# Nanobody substitutions against a DUF1330 domain-containing protein

An arginine on one strand of the target, a DUF1330 domain-containing protein from Alphaproteobacteria, lay among aromatic and acidic side chains from CDR3 of the starting nanobody. Neighbouring strands, loops and a helix completed the site. All structures and outcomes described here were computed, and none rests on a binding measurement.

Target sequence: MAAYIIAQIDVTDLEGYKKYASQTVAIAESFGGKCLVKAGASEQIEGAGPDRHVVIEMPDVATAKAFYNSDVYRAILPIALKNSNRDLVIVEGV

Starting nanobody: EVQLVESGGGLVQPGGSLRLSCAASGFTISSKISIGWVRRAPGKGEELVARLPLRSGRQYYADSVKGRFTISADISKNTAYLQMNSLRVEDTAVYYCARYEFEDDSWDDIIIWGQGTLVTVSS

Co-folded model of the target and the binder:
């Protein structure tokens, strides 16, 4: 079953965050991932939430976790954490 | 034309307080934008002090000012504020208000800057 990495992001330092964001799609693709949403236009329908969203489809949950825990991704992860307020989840699809 | 006009800077003793204002014109403060305060001390680079994304309301503060500074906005007055308490000598800087607008399908913002207001903290 496919898995989805879903991030909701308020960027606090955009120049800094872009150093991370410019690398993430290529790394995810090396694990068989496919970027479905990359900071696309959005409308807040209910509640309150961040203005940027990323959705990456991964082959399965195990691969999504392998990507997140990989040396190559973890080398750039601190850049994202320093330069944003974000929430990230891995969700199993149907 | 979009403008941001800062006010409220000045000379203050350590431990004192100042409230900076950032009056916006040519646009309405709305959920598509974030407002921020950036400071530049003499001989130093820029530091993002505080940021308020209006959609989420989730405020950000630099570690150097947490617990002392508060960012806010009054939409009815189209004005943002930075309340600065317990000021220290190292808070001396020119403070700039900035408007950030998310550019769709991009990790870029469109940024409009004010001209800055000087804050000097000294005995």
């Amino acid at each position: 079953m496919a898995a989805y990495i879903i991030a909701q992001i308020d960027v606090t330092d955009l120049e800094g965050y872009k150093k991370y964001a410019s690398q993430t799609v290529a790394i995810a693709e090396s694990f068989g991932g496919k970027c479905l949403v990359k900071a696309g236009a959005s409308e807040q329908i209910e509640g309150a939430g961040p203005d940027r969203h990323v959705v990456i489809e991964m082959p399965d949950v195990a691969t999504a976790k392998a990507f997140y825990n990989s040396d190559v991704y973890r080398a750039i992860l601190p850049i994202a954490l320093k330069n944003s307020n974000r929430d990230l989840v891995i969700v199993e699809g149907v | 034309e979009v403008q941001l006009v800062e006010s409220g800077g000045g000379l203050v003793q350590p431990g004192g307080s100042l409230r900076l204002s950032c009056a916006a014109s040519g646009f309405t403060i709305s959920s598509k934008i974030s407002i921020g305060w950036v400071r530049r001390a003499p001989g130093k680079g820029e530091e993002l002090v505080a940021r308020l994304p209006l959609r989420s309301g989730r405020q950000y503060y630099a570690d150097s000012v947490k617990g002392r500074f508060t960012i806010s906005a009054d939409i009815s007055k189209n004005t943002a504020y930075l309340q600065m308490n317990s000021l220290r000598v190292e808070d001396t800087a020119v403070y700039y208000c900035a408007r950030y607008e998310f550019e769709d399908d991009s990790w870029d913002d469109i940024i409009i800057w004010g001209q800055g207001t000087l804050v000097t903290v000294s005995s």

Numbering is sequential along each chain, with no antibody scheme, which makes that arginine target Arg52. Each candidate was made from, and compared with, the parent sequence, meaning the best nanobody up to that point.

## F102P

F102P, in CDR3, produced a predicted gain and was carried forward. Phenylalanine had rested against target Ala39 and Arg52, whereas proline lay against Asp51 and Arg52. The backbone of binder Ser106 also gained a hydrogen bond to target Arg52, while framework Leu48 lost contact with target Thr12. Proline restricts the backbone, and may have held the loop in a shape suited to the arginine.

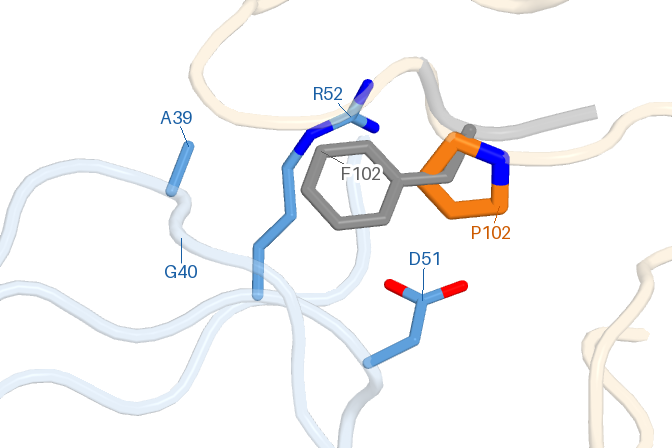
F102P beside target Ala39, Asp51 and Arg52, with the old side chain gray, the new one orange and target residues blue. The close-ups each come from a single predicted structure, whose polar contacts are dashed; the text counts only contacts that most of the models share.

## R55L

R55L, in CDR2, caused a large predicted loss. Arg55 had hydrogen-bonded to the backbone and side chain of target Ser42 and lain along Gln44, Gly49 and Asp51. The candidate could not be placed reliably on the target. Leucine is shorter and has no side-chain hydrogen-bond donors, which probably suited this polar loop poorly.

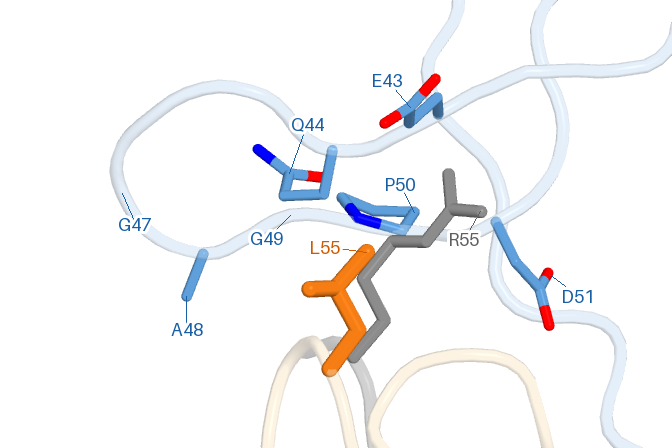
R55L overlaid on the parent pose, near target Gln44, Gly49 and Asp51.

## E103R

With E103R in CDR3, the prediction was essentially unchanged, and the parent sequence was retained. Glutamate had only grazed target Ala39 and Arg52, and arginine remained at the fringe of Arg52. Such marginal contact may explain why a charge reversal was tolerated.

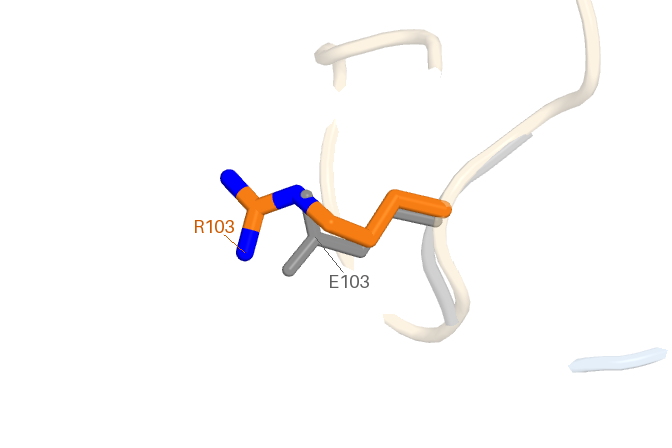
E103R, with no target residue near enough to draw.

## R55S and S56T

Combining R55S and S56T in CDR2 led to a large predicted loss. In the parent, Arg55 bonded to target Ser42, while Ser56 hydrogen-bonded to target Asp10 and paired backbone to backbone with Gly49. No dependable binding geometry emerged for the candidate. Serine lacks the reach of arginine, and branched threonine might crowd the loop, but the two effects were not separated.

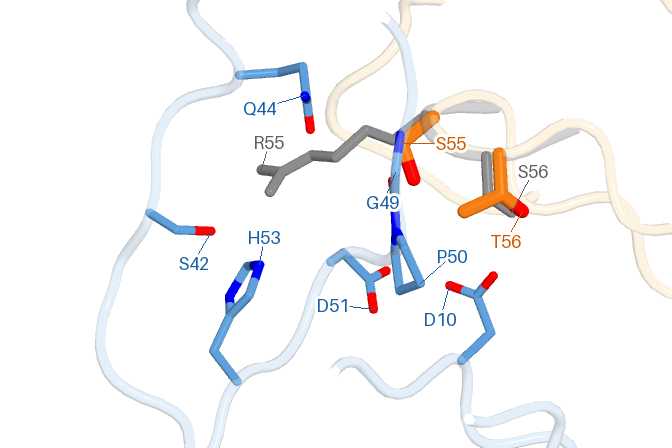
R55S and S56T superimposed on the parent pose, with target Asp10, Ser42 and Gly49.

## R51K

A predicted gain followed R51K in CDR2, and the substitution joined F102P in the parent sequence. Arg51 had bonded to the backbone of target Val11 in the starting model, but in the parent it only brushed Val11, Thr12 and Leu14. Lysine restored that hydrogen bond, perhaps because its compact amine fitted more readily than a broad guanidinium group.

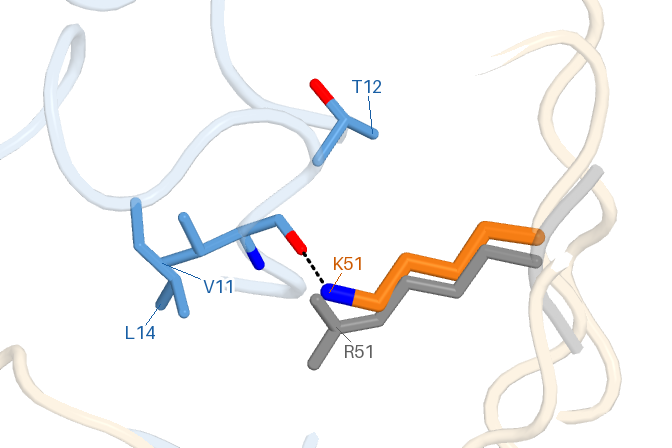
R51K beside target Val11, Thr12 and Leu14.

## Y100F

The CDR3 substitution Y100F gave a large predicted loss. Tyr100 had made only glancing contact with target Leu14, yet removing its hydroxyl left the nanobody's placement uncertain. The interface contacts did not explain this result, although the hydroxyl may have supported the binder's own loop structure.

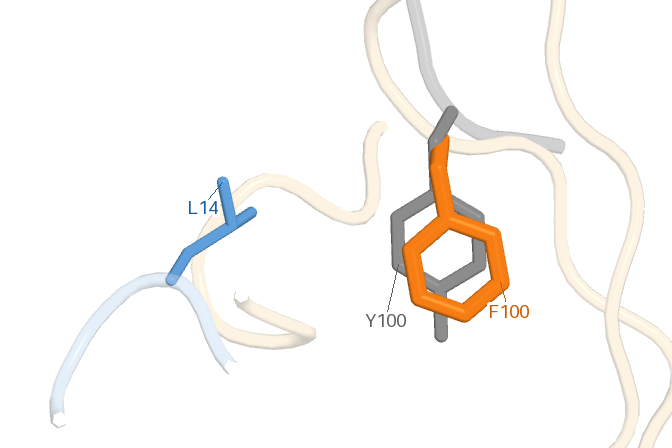
Y100F overlaid on the parent pose, near target Leu14.

## Q59H and P102E

Together, Q59H in CDR2 and P102E in CDR3 brought a large predicted loss. Gln59 had scarcely reached target Asn85, whereas Pro102 had sat against target Asp51 and Arg52. The modelled complex was too uncertain to interpret. Glutamate could have loosened the loop or been repelled by Asp51, but a contribution from histidine could not be excluded.

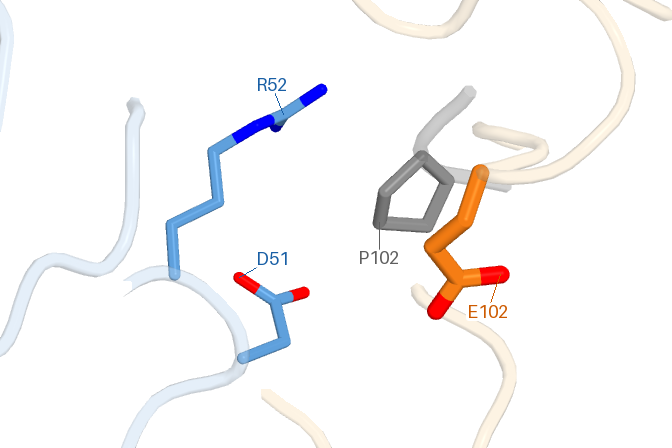
P102E placed on the parent pose, beside target Asp51 and Arg52.

## R58H

R58H, in CDR2, resulted in a large predicted loss. Arg58 had formed salt bridges with target Asp10 and Asp87, and had both touched Asn85 and hydrogen-bonded to its backbone. The histidine candidate had no well-defined position on the target. Being shorter and mostly uncharged, histidine was probably unable to span the acidic pair.

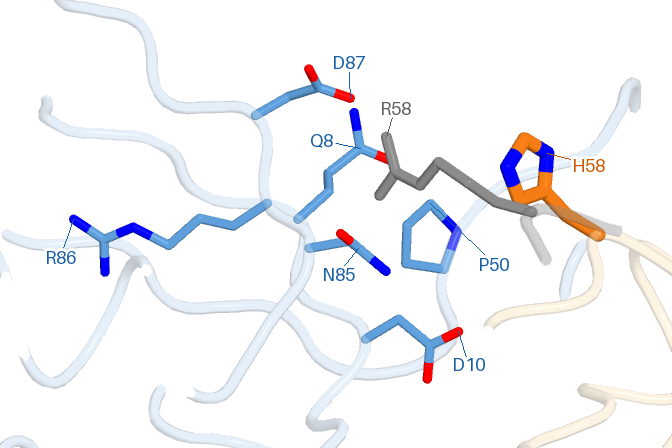
R58H among target Asp10, Asn85 and Asp87.

## P102F and D109Y

The CDR3 pair P102F and D109Y showed a large predicted loss. Phenylalanine kept proline's contacts with target Asp51 and Arg52. Tyr109 still leaned on target Leu14, but exchanged the aspartate's salt bridge with Arg52 for a hydrogen bond to Asp51. Both changes plausibly contributed, since one undid an earlier gain and the other removed a charge pair.

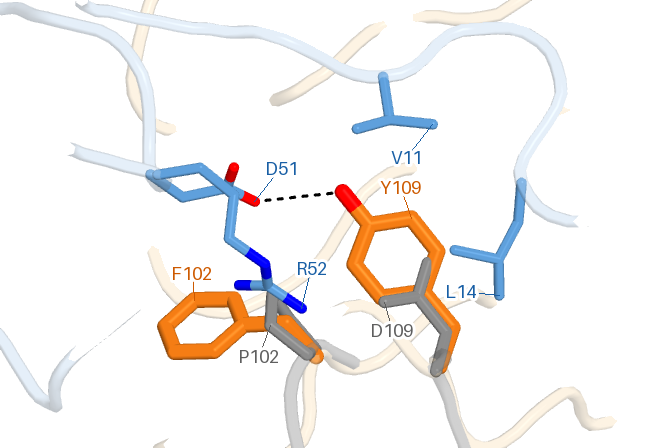
P102F and D109Y with target Leu14, Asp51 and Arg52.

## R58P and D105S

A large predicted loss accompanied R58P in CDR2 and D105S in CDR3. Proline could not supply Arg58's salt bridges to target Asp10 and Asp87. Binder Asp105 had bonded to target Ala39 backbone to backbone, which serine could in principle also do, but there was no trustworthy model in which to check. Position 58 was the likelier cause, though it was not isolated here.

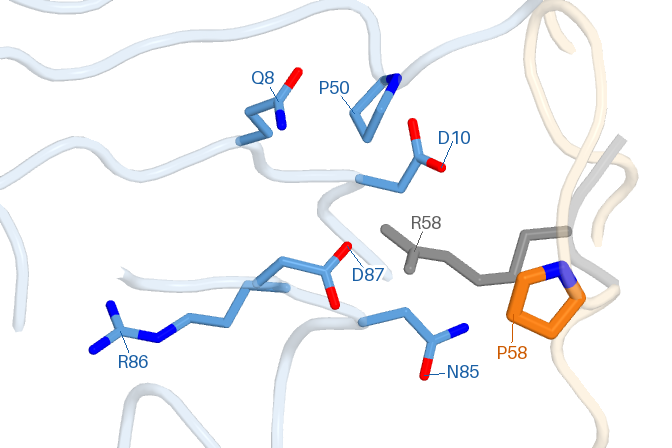
R58P superimposed on the parent pose, near target Asp10, Asn85 and Asp87.

## P102Y

P102Y, in CDR3, gave a large predicted loss. Tyrosine hydrogen-bonded to the backbones of target Ala39 and Gly40 and kept contact with Arg52, but left Asp51. Elsewhere, binder Arg58 lost its salt bridge to target Asp10 and its hydrogen bond to Asn85. The new local bonds may therefore have come at the cost of fit across the wider interface.

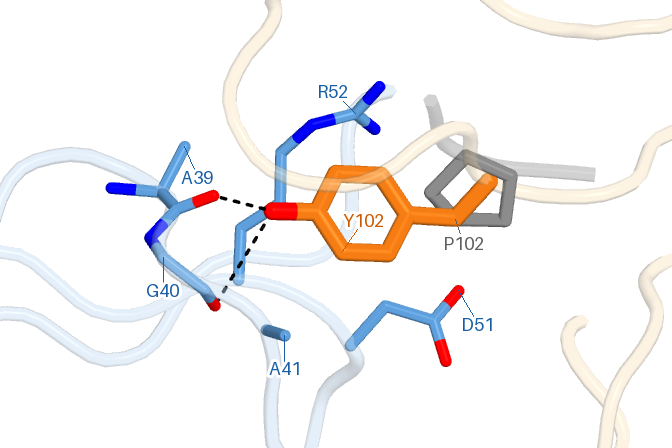
P102Y beside target Ala39, Gly40, Asp51 and Arg52.

## R58A and S106F

Pairing R58A in CDR2 with S106F in CDR3 caused a large predicted loss. Alanine removed the charge that had engaged target Asp10 and Asp87, while phenylalanine added bulk where the backbone of Ser106 had bonded to target Arg52. The candidate found no reliable orientation, and either substitution could have contributed.

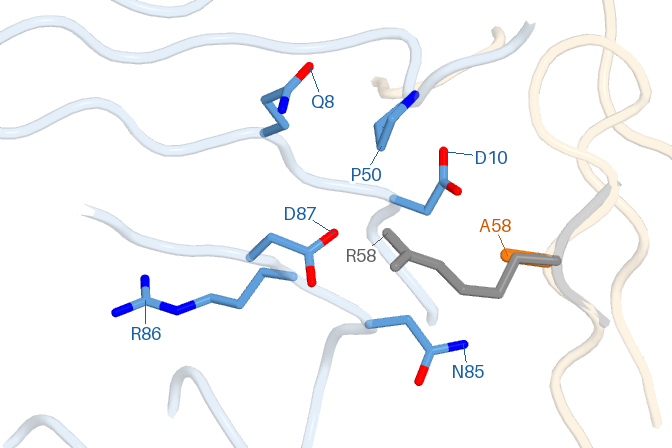
R58A overlaid on the parent pose, with target Asp10, Asn85 and Asp87.

## Q59T and E103I

Q59T in CDR2 and E103I in CDR3 together yielded a predicted gain, and both entered the parent sequence. Before and after, position 59 only skimmed target Asn85 and position 103 only skimmed target Arg52, so the contacts offered no explanation. The β-branched side chains may have steadied the local backbone, but neither could be credited individually.

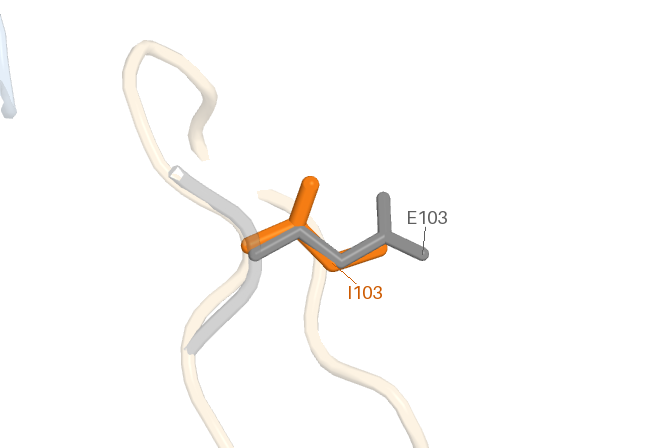
E103I, with no target residue within drawing range.

## Y100M and W107A

For Y100M with W107A, both in CDR3, the outcome was a large predicted loss. Trp107 had nestled among target Val11, Tyr17, Lys18, Ala21, Ala39, Arg52 and Val54, between the helix and the strands. The candidate's binding mode was unresolved, but alanine would presumably leave this pocket largely empty. Binder Tyr100, though barely in reach of target Leu14, had already proved sensitive, so the loss could not be assigned to the tryptophan alone.

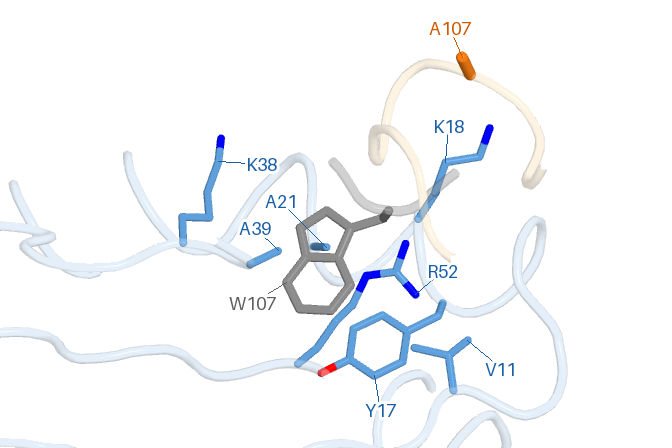
W107A placed on the parent pose, among target Val11, Tyr17, Lys18, Ala21 and Arg52.

## S56W

S56W, in CDR2, produced a large predicted loss. Serine had fitted closely against target Gly49 and Pro50, hydrogen-bonding to Asp10 and, through its backbone, to Gly49. No credible complex was obtained with tryptophan, which lacks the hydroxyl and was probably too bulky for the space.

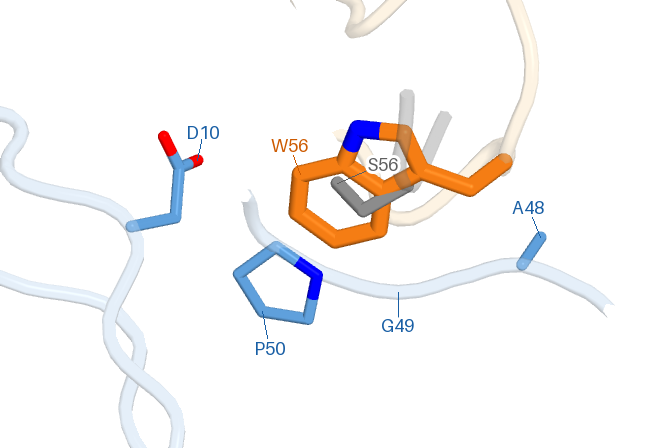
S56W next to target Asp10, Gly49 and Pro50.

## R58D and S106G

The candidate carrying R58D in CDR2 and S106G in CDR3 showed a large predicted loss, and its position on the target was uncertain. Aspartate would face target Asp10 and Asp87 with a like charge where arginine had formed salt bridges. Glycine might also have loosened the backbone that bonded to target Arg52. Although these effects were not separated, every replacement of Arg58 had coincided with a large loss.

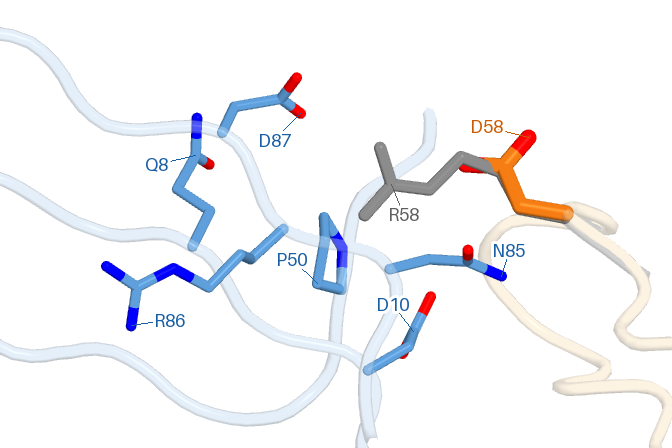
R58D superimposed on the parent pose, beside target Asp10, Asn85 and Asp87.

## D109V

A large predicted loss came with D109V in CDR3. Aspartate had rested on target Leu14 and formed a salt bridge with Arg52, whereas valine hardly reached either. Contacts of binder Leu48 with target Thr12 and binder Pro102 with target Asp51 also disappeared. The backbones of binder Ile103 and Trp107 gained hydrogen bonds to Arg52, but these apparently could not replace the charge pair, which D109Y had also removed.

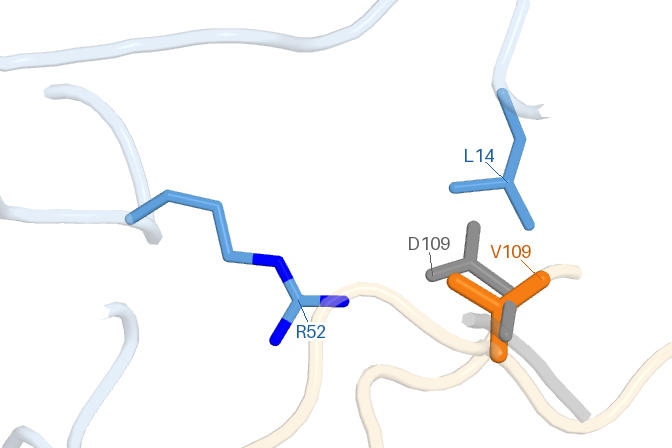
D109V beside target Leu14 and Arg52.

## P102Q

P102Q, in CDR3, led to a large predicted loss. Proline had lain against target Asp51, while glutamine contacted Arg52 and hydrogen-bonded to the backbone of Ala39. Binder Leu48 also parted from target Thr12. As with tyrosine, an added hydrogen bond did not compensate, suggesting that proline's backbone constraint mattered more.

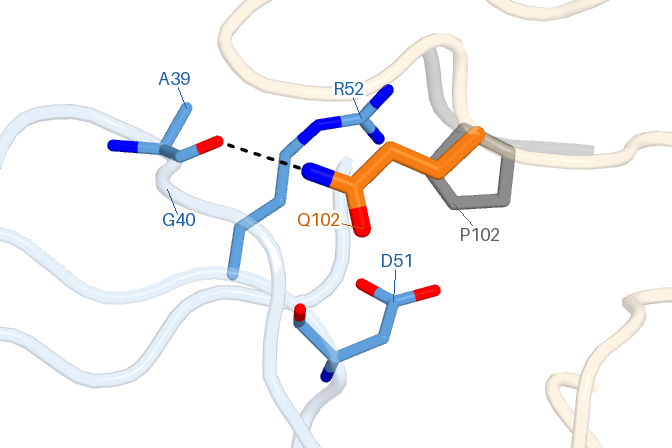
P102Q with target Ala39, Asp51 and Arg52.

## S30N

S30N, in CDR1, made no appreciable predicted difference and was not kept. Neither serine nor asparagine had a persistent contact with the target, consistent with a position outside the interface. Binder Ser56 lost its contact with target Pro50 without evident cost.

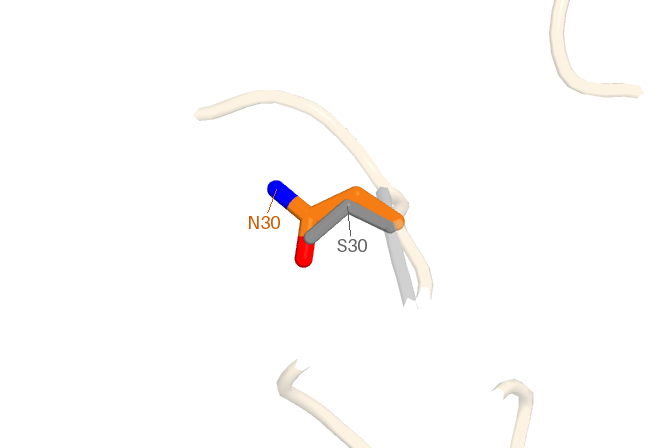
S30N, with no target residue close enough to show.

## The resulting nanobody

The best design carried R51K, Q59T, F102P and E103I, which together amounted to a large predicted gain over the start.

Final sequence: EVQLVESGGGLVQPGGSLRLSCAASGFTISSKISIGWVRRAPGKGEELVAKLPLRSGRTYYADSVKGRFTISADISKNTAYLQMNSLRVEDTAVYYCARYEPIDDSWDDIIIWGQGTLVTVSS

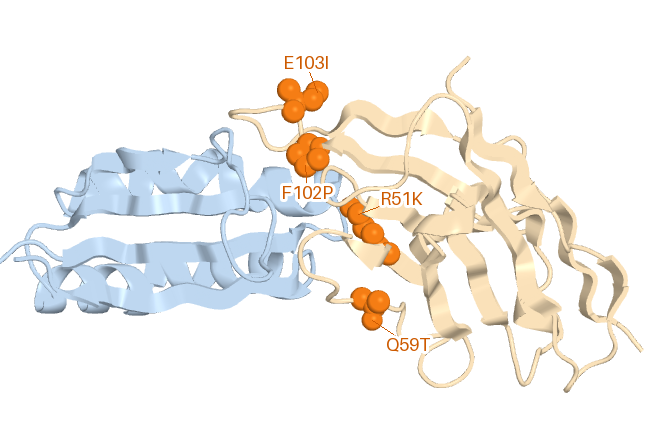
The final complex, with the target pale blue, the binder pale orange and the side chains that differ from the start as orange spheres.

## What the predictions favored

In CDR2, the predictions favored long, basic side chains: Arg58 across target Asp10 and Asp87, Arg55 along the target loop bearing Ser42, and Lys51 at the backbone of target Val11. Position 56 was best served by a small hydrogen-bonding serine.

In CDR3, they favored a loop organized around target Arg52, with a rigid proline at 102, an acidic partner at 109 and a large aromatic residue at 107 filling the adjacent pocket, although Trp107 was never changed alone. Tyr100 was also preferred despite its minimal contact, as was the pair Thr59 and Ile103.

The changes to avoid were shortening or neutralizing Arg55 or Arg58, adding bulk at 56, removing the charge at 109 or the hydroxyl at 100, and exchanging Pro102, even for a side chain that made new hydrogen bonds.